Tuning a Minibinder Against 5-Formyltetrahydrofolate Cyclo-ligase

We start with an 87-residue helical minibinder that rests its first and fourth helices against the 5-formyltetrahydrofolate cyclo-ligase of an unclassified Candidatus Micrarchaeota organism. Every structure and binding effect described here is computed, not measured.

Target sequence: MEKKEIRESMQKERLLHSDAEKRKKSKRIMERLLLLPEFDGAKKVLLYLSKNYEVRTDDLVLRTIRMGKEVFLPRTDMGKSELEICSVKTLDSLVRGAYDVLEPSSETPAALPKEVECAIIPGAAFDEEGNRIGHGKGYYDRFLKKLKPNTPKIGLAFEFQLTYGAIPVQGHDIGVDYIITEERVIQCRKGME

Starting binder: SKYYEIDLYFILLDNADGELSEEELEKKKNELIDEVVKEYPNISKEKVRELIDESIEKYLKSVENGGDSSSALVIVVELLKELKKAQ

The binder's first helix lies along target Asp58, Asp59, Leu62 and Arg66. Its fourth helix covers a greasy patch that includes target Leu91, Leu94 and Leu102. Each trial is compared with the parent sequence, the best design so far, and mutated positions always belong to the binder.

Trial 1. Lys84, on the fourth helix, forms a salt bridge with target Asp92. With K84R, is binding tightened or loosened? Result: Seemingly neither, by prediction, so the parent sequence stands. Arginine makes the same bridge, suggesting that either positive side chain serves.

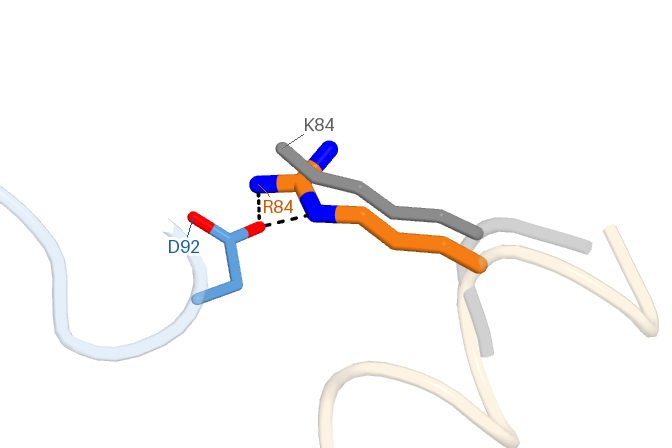
K84R beside target Asp92, with the old side chain in gray, the new one in orange and target residues in blue. Dashes in these pictures mark polar contacts in a single prediction; only those that persist from model to model count as bonds in the text.

Trial 2. Ser62, on the third helix, has no lasting target contact, while Lys81, on the fourth, hydrogen-bonds to the backbone of target Leu94. What do S62A and K81Y do to affinity? Result: Predicted affinity increases, and both mutations are carried forward. Tyr81 keeps the backbone bond, Ala62 stays off the interface, and binder Tyr3 and Ile6 gain packing on target Ile65. Alanine may steady its helix, or tyrosine may improve the seating, but we cannot separate their contributions.

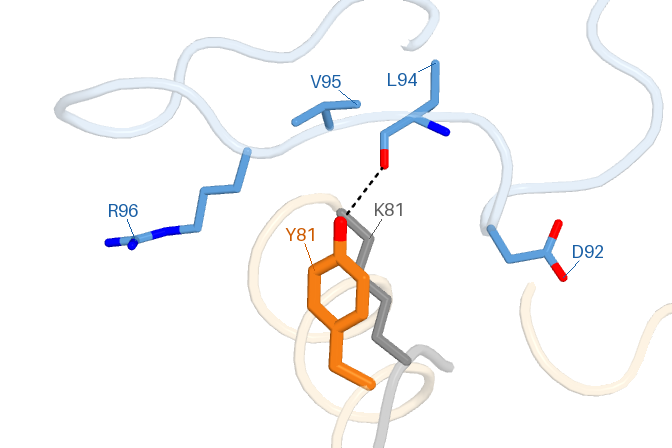
K81Y with target Asp92, Leu94, Val95 and Arg96.

Trial 3. Ser70, early in the fourth helix, hydrogen-bonds through its backbone to target Asp58. Is S70E harmful or helpful to the complex? Result: Harmful, in the model. Glutamate only brushes target Ser50, Asp58 and Asp100. A longer side chain probably fits poorly here, and this one also brings negative charge toward two aspartates.

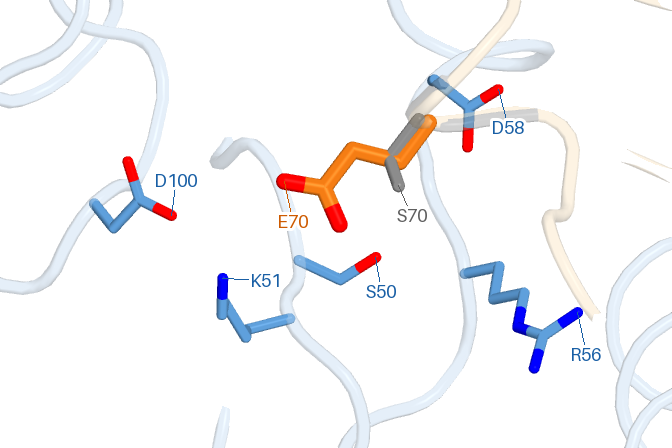
S70E among target Ser50, Lys51, Arg56, Asp58 and Asp100.

Trial 4. Ile6, on the first helix, packs against target Leu62, Ile65 and Arg66. Suppose we swap in I6S: is that an upgrade for binding? Result: No, a predicted downgrade. Serine hydrogen-bonds to target Arg66, but the packing disappears, as does binder Asp7's salt bridge to that arginine. A small polar group seems a poor trade for hydrophobic cover.

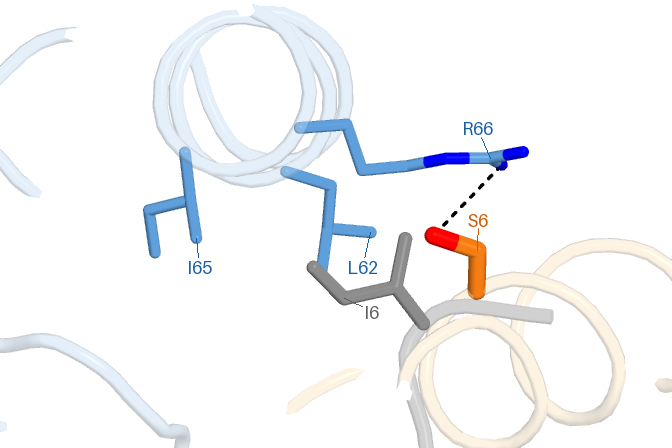
I6S facing target Leu62, Ile65 and Arg66.

Trial 5. On the same helix, Glu5 leans on target Leu91, and Phe10 on target Asp59, Arg63 and Arg66. Is the E5K, F10I variant a poorer binder than the parent sequence? Result: Yes, it is predicted to be far poorer. Lys5 gains a salt bridge to target Asp92, but Ile10 hardly reaches target Arg66, and binder Tyr9 and Ser69 lose hydrogen bonds. Losing the broad ring is a plausible cause, though the lysine may share the blame.

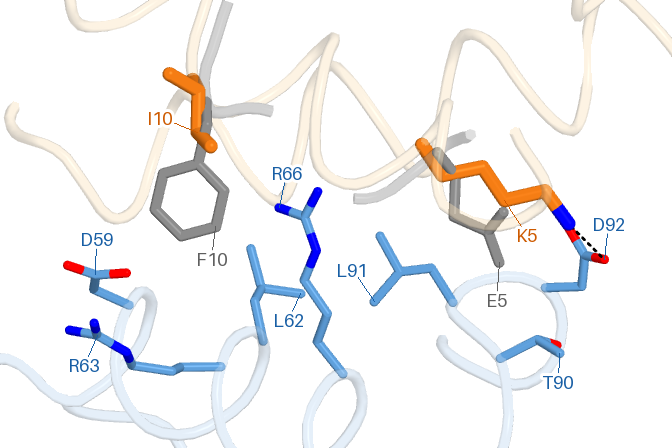
F10I and E5K with target Asp59, Leu62, Arg63, Arg66, Thr90, Leu91 and Asp92.

Trial 6. Leu13, further along the first helix, just grazes target Asp59. Does L13Q tighten or loosen binding? Result: It tightens predicted binding and joins the parent sequence. Glutamine also only grazes that aspartate, and binder Val74 loses its packing on target Arg96, so the contacts do not explain the gain. Perhaps a polar side chain is more comfortable at this charged edge.

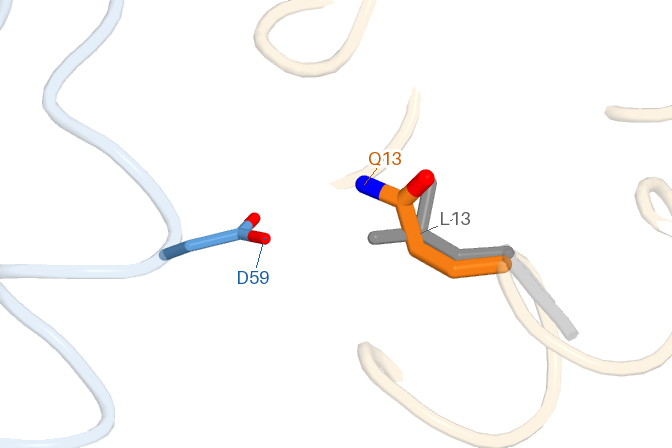
L13Q near target Asp59.

Trial 7. Asp7, on the first helix, forms a salt bridge with target Arg66, and Val77, on the fourth, lightly touches target Leu91, Leu94 and Leu102. How do D7Q and V77G affect affinity? Result: Computed affinity falls sharply. The binder can no longer be placed with confidence, so there are no new contacts to read. Glutamine removes a charge, while glycine strips away a hydrophobic side chain and tends to destabilize helices. Either could be responsible.

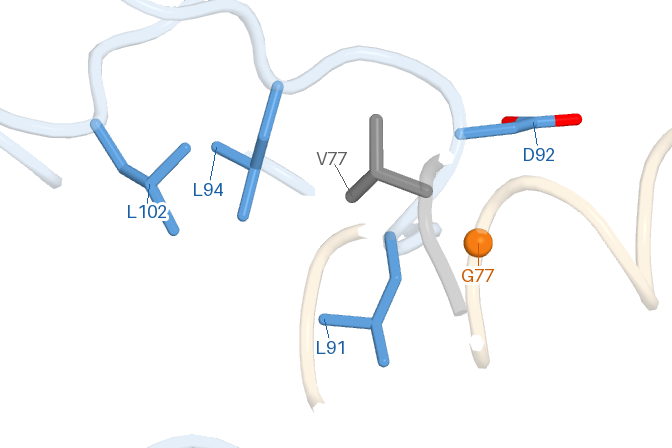
V77G with target Leu91, Asp92, Leu94 and Leu102.

Trial 8. Gly67, in the loop before the fourth helix, makes no regular target contact, and Ser70 has its backbone bond to target Asp58. Are G67Y and S70Q together harmful or helpful? Result: Harmful, the prediction says. Tyr67 skims target Asp19 and Gln70 bonds to the backbone of target Ser50, but binder Ile6 and Phe10 lose some packing. As with glutamate, a long side chain at position 70 may disturb the fit, although replacing a flexible loop glycine could also cost something.

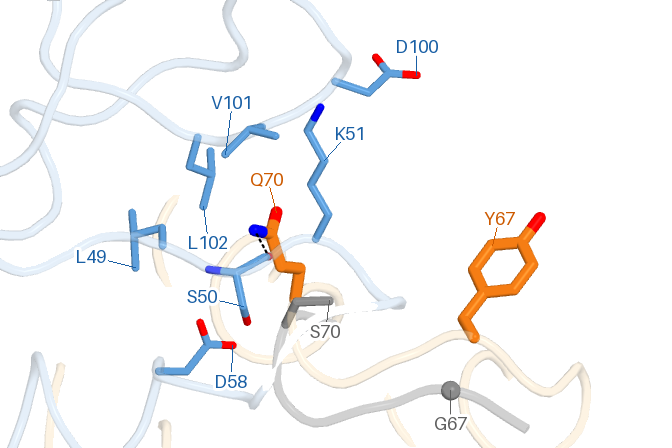
S70Q and G67Y with target Leu49, Ser50, Lys51, Asp58, Asp100, Val101 and Leu102.

Trial 9. Phe10 at this stage lies across target Asp59, Leu62, Arg63 and Arg66. Would F10D be an upgrade for binding? Result: No, a large predicted downgrade. Aspartate holds no contact, and binder Ile6, Asp7 and Tyr9 each lose an interaction. Despite the nearby arginines, negative charge does not replace the ring, whose broad surface probably helps seat the whole helix.

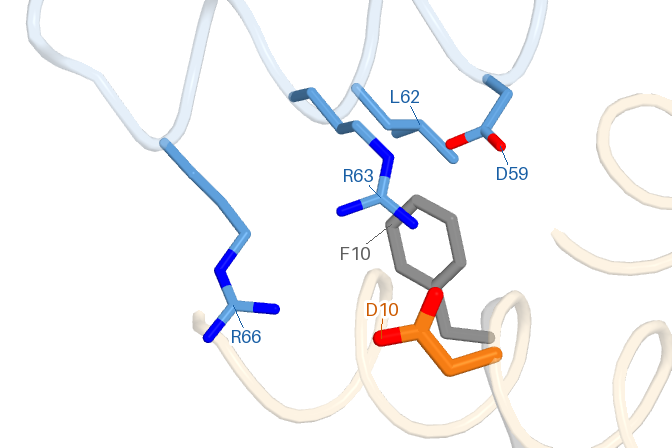
F10D opposite target Asp59, Leu62, Arg63 and Arg66.

Trial 10. Glu5 still rests on target Leu91, and Phe10 on the same stretch of target helix. Does combining E5G with F10V give a poorer binder? Result: Yes, a much poorer one in the model. Gly5 scarcely meets target Leu91, Val10 loses touch with the target, and binder Leu73 and Leu80 shed some packing. Hydrophobicity without reach seems insufficient at position 10, though a helix-weakening glycine clouds the comparison.

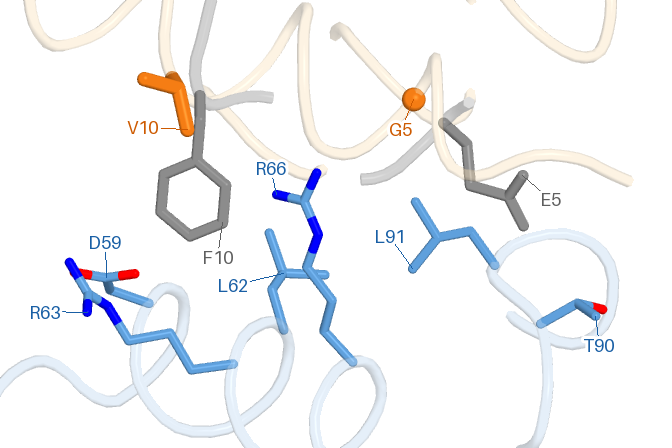
F10V and E5G with target Asp59, Leu62, Arg63, Arg66, Thr90 and Leu91.

Trial 11. On the fourth helix, Glu78 is at the fringe of target Arg96, and Leu80 packs against target Leu91 and Asp92. With E78A and L80Q, is binding tightened or loosened? Result: Greatly loosened, by the look of the prediction. Ala78 makes no lasting contact, and Gln80 trades its packing for a hydrogen bond to target Asp92. Uncovering target Leu91 may be costly, as may removing an acid near an arginine.

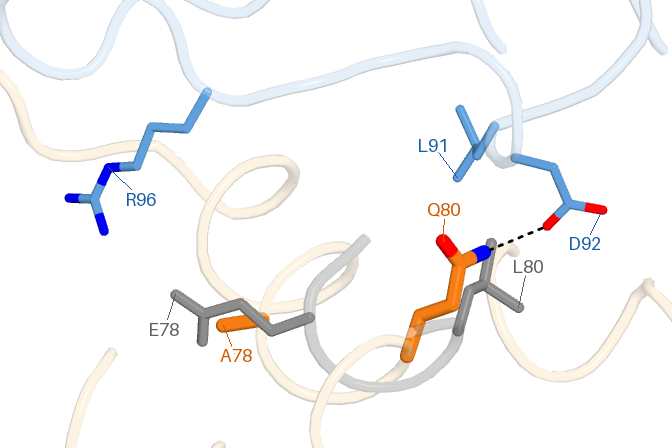
L80Q and E78A with target Leu91, Asp92 and Arg96.

Trial 12. Phe10 spans target Asp59, Leu62, Arg63 and Arg66, while Val77 only brushes the target's leucine patch. What do F10Y and V77I do to affinity? Result: Predicted affinity increases, and both enter the parent sequence. The binder shifts: Tyr10 packs on target Arg23, Lys27 and Asp59 and hydrogen-bonds to that aspartate, while Ile77 packs on target Leu91 and Leu102. Binder Glu5 takes over from Asp7 in bridging to target Arg66. A hydroxyl plausibly suits the charged site and an extra carbon the greasy one, but neither mutation is tested alone.

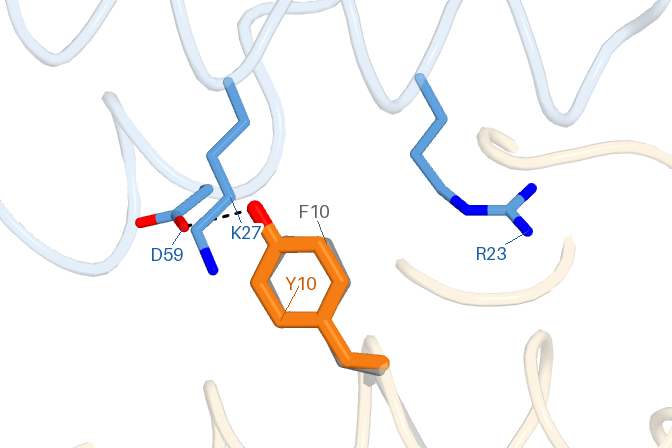
F10Y with target Arg23, Lys27 and Asp59, the old binder laid onto the new pose.

Trial 13. In this pose, Asp14 on the first helix grazes target Arg23, and Glu39 on the second forms a salt bridge with target Arg66. Are D14L and E39Y harmful or helpful to the complex? Result: Very harmful, as modelled. Neither new side chain holds on to the target, and binder Tyr3, Glu5 and Ser69 lose packing contacts. Both mutations remove an acid facing an arginine, which likely weakens the electrostatic match.

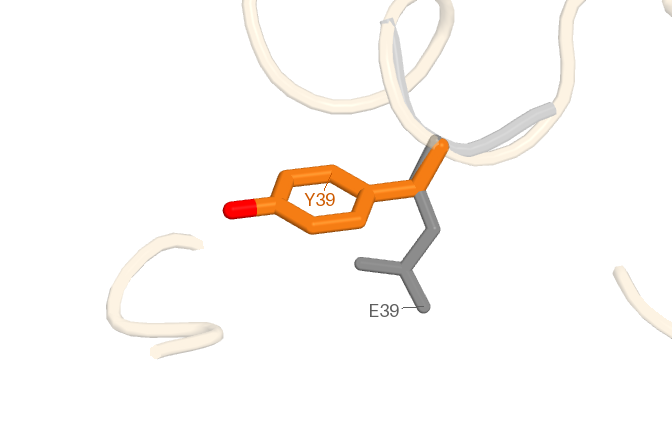
E39Y, the old binder laid onto the new pose, with no target residue close enough to be drawn.

Trial 14. Ser69, at the start of the fourth helix, packs against target Arg56. Suppose we swap in S69A: is that an upgrade? Result: No, a steep downgrade in predicted binding. Alanine keeps the packing, but neighboring binder Ser70 loses its hydrogen bond to target Arg56. Serine's small hydroxyl may shape the start of the helix and so position its neighbor.

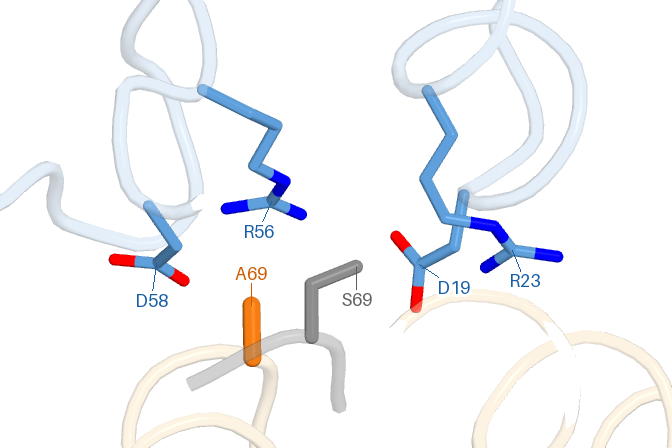
S69A with target Asp19, Arg23, Arg56 and Asp58.

Trial 15. Glu39 bridges to target Arg66, and Ser69 rests on target Arg56. Is the E39Q, S69N variant a poorer binder than the parent sequence? Result: Yes, it is expected to be far poorer. Gln39 loses the bridge. Asn69 hydrogen-bonds to target Asn52 and Arg56, yet binder Ser70 again loses its bond to Arg56, and binder Gln13 loses one to target Arg23. The new bonds apparently cannot offset the lost charge, the altered local geometry, or both.

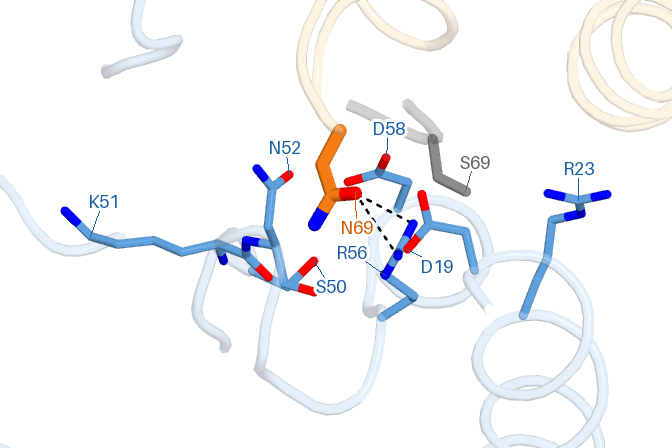
S69N with target Asp19, Arg23, Ser50, Lys51, Asn52, Arg56 and Asp58.

The best design comes from trial 12 and carries F10Y, L13Q, S62A, V77I and K81Y. It is predicted to bind far better than the starting design, with a confidently modelled interface.

Final binder: SKYYEIDLYYILQDNADGELSEEELEKKKNELIDEVVKEYPNISKEKVRELIDESIEKYLKAVENGGDSSSALVIVIELLYELKKAQ

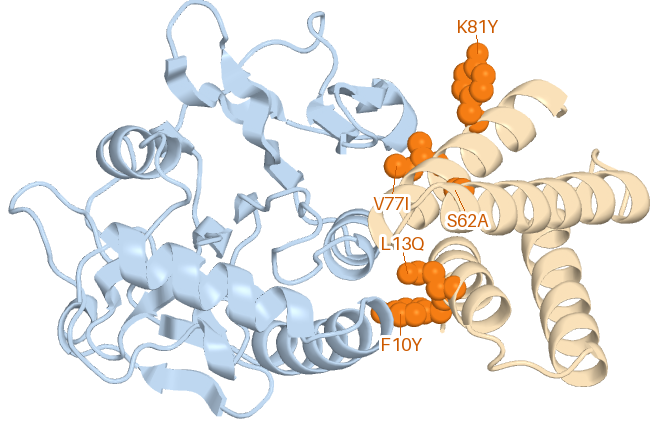
The final complex, with the target in pale blue, the binder in pale orange and side chains that differ from the start as orange spheres.

So what does this target want? The predictions favor a hydrophobic center, with binder Ile6 on target Leu62, and binder Leu73, Val74 and Ile77 gathered around target Leu102, with Ile77 also reaching Leu91. They favor an aromatic ring at binder position 10, where tyrosine can both pack and bond to target Asp59, and a polar Gln13 near target Arg23.

Around that center, the favored design pairs charges: binder Glu5 and Glu39 with target Arg66, binder Asp17 with target Arg23, binder Glu78 with target Arg96, and binder Lys84 with target Asp92. Several of these pairings rest on the modelled structure or on combined mutations alone. Serine is preferred at binder positions 69 and 70, beside target Arg56.

The predictions argue against shrinking the side chains at 6 and 10, lengthening the one at 70 or replacing Ser69. Less certainly, they discourage glycine in the contact helices, a polar residue at 80 and loss of the charge at 39. An added hydrogen bond is no promise of better predicted binding when it comes at the expense of packing or of a neighbor's contact.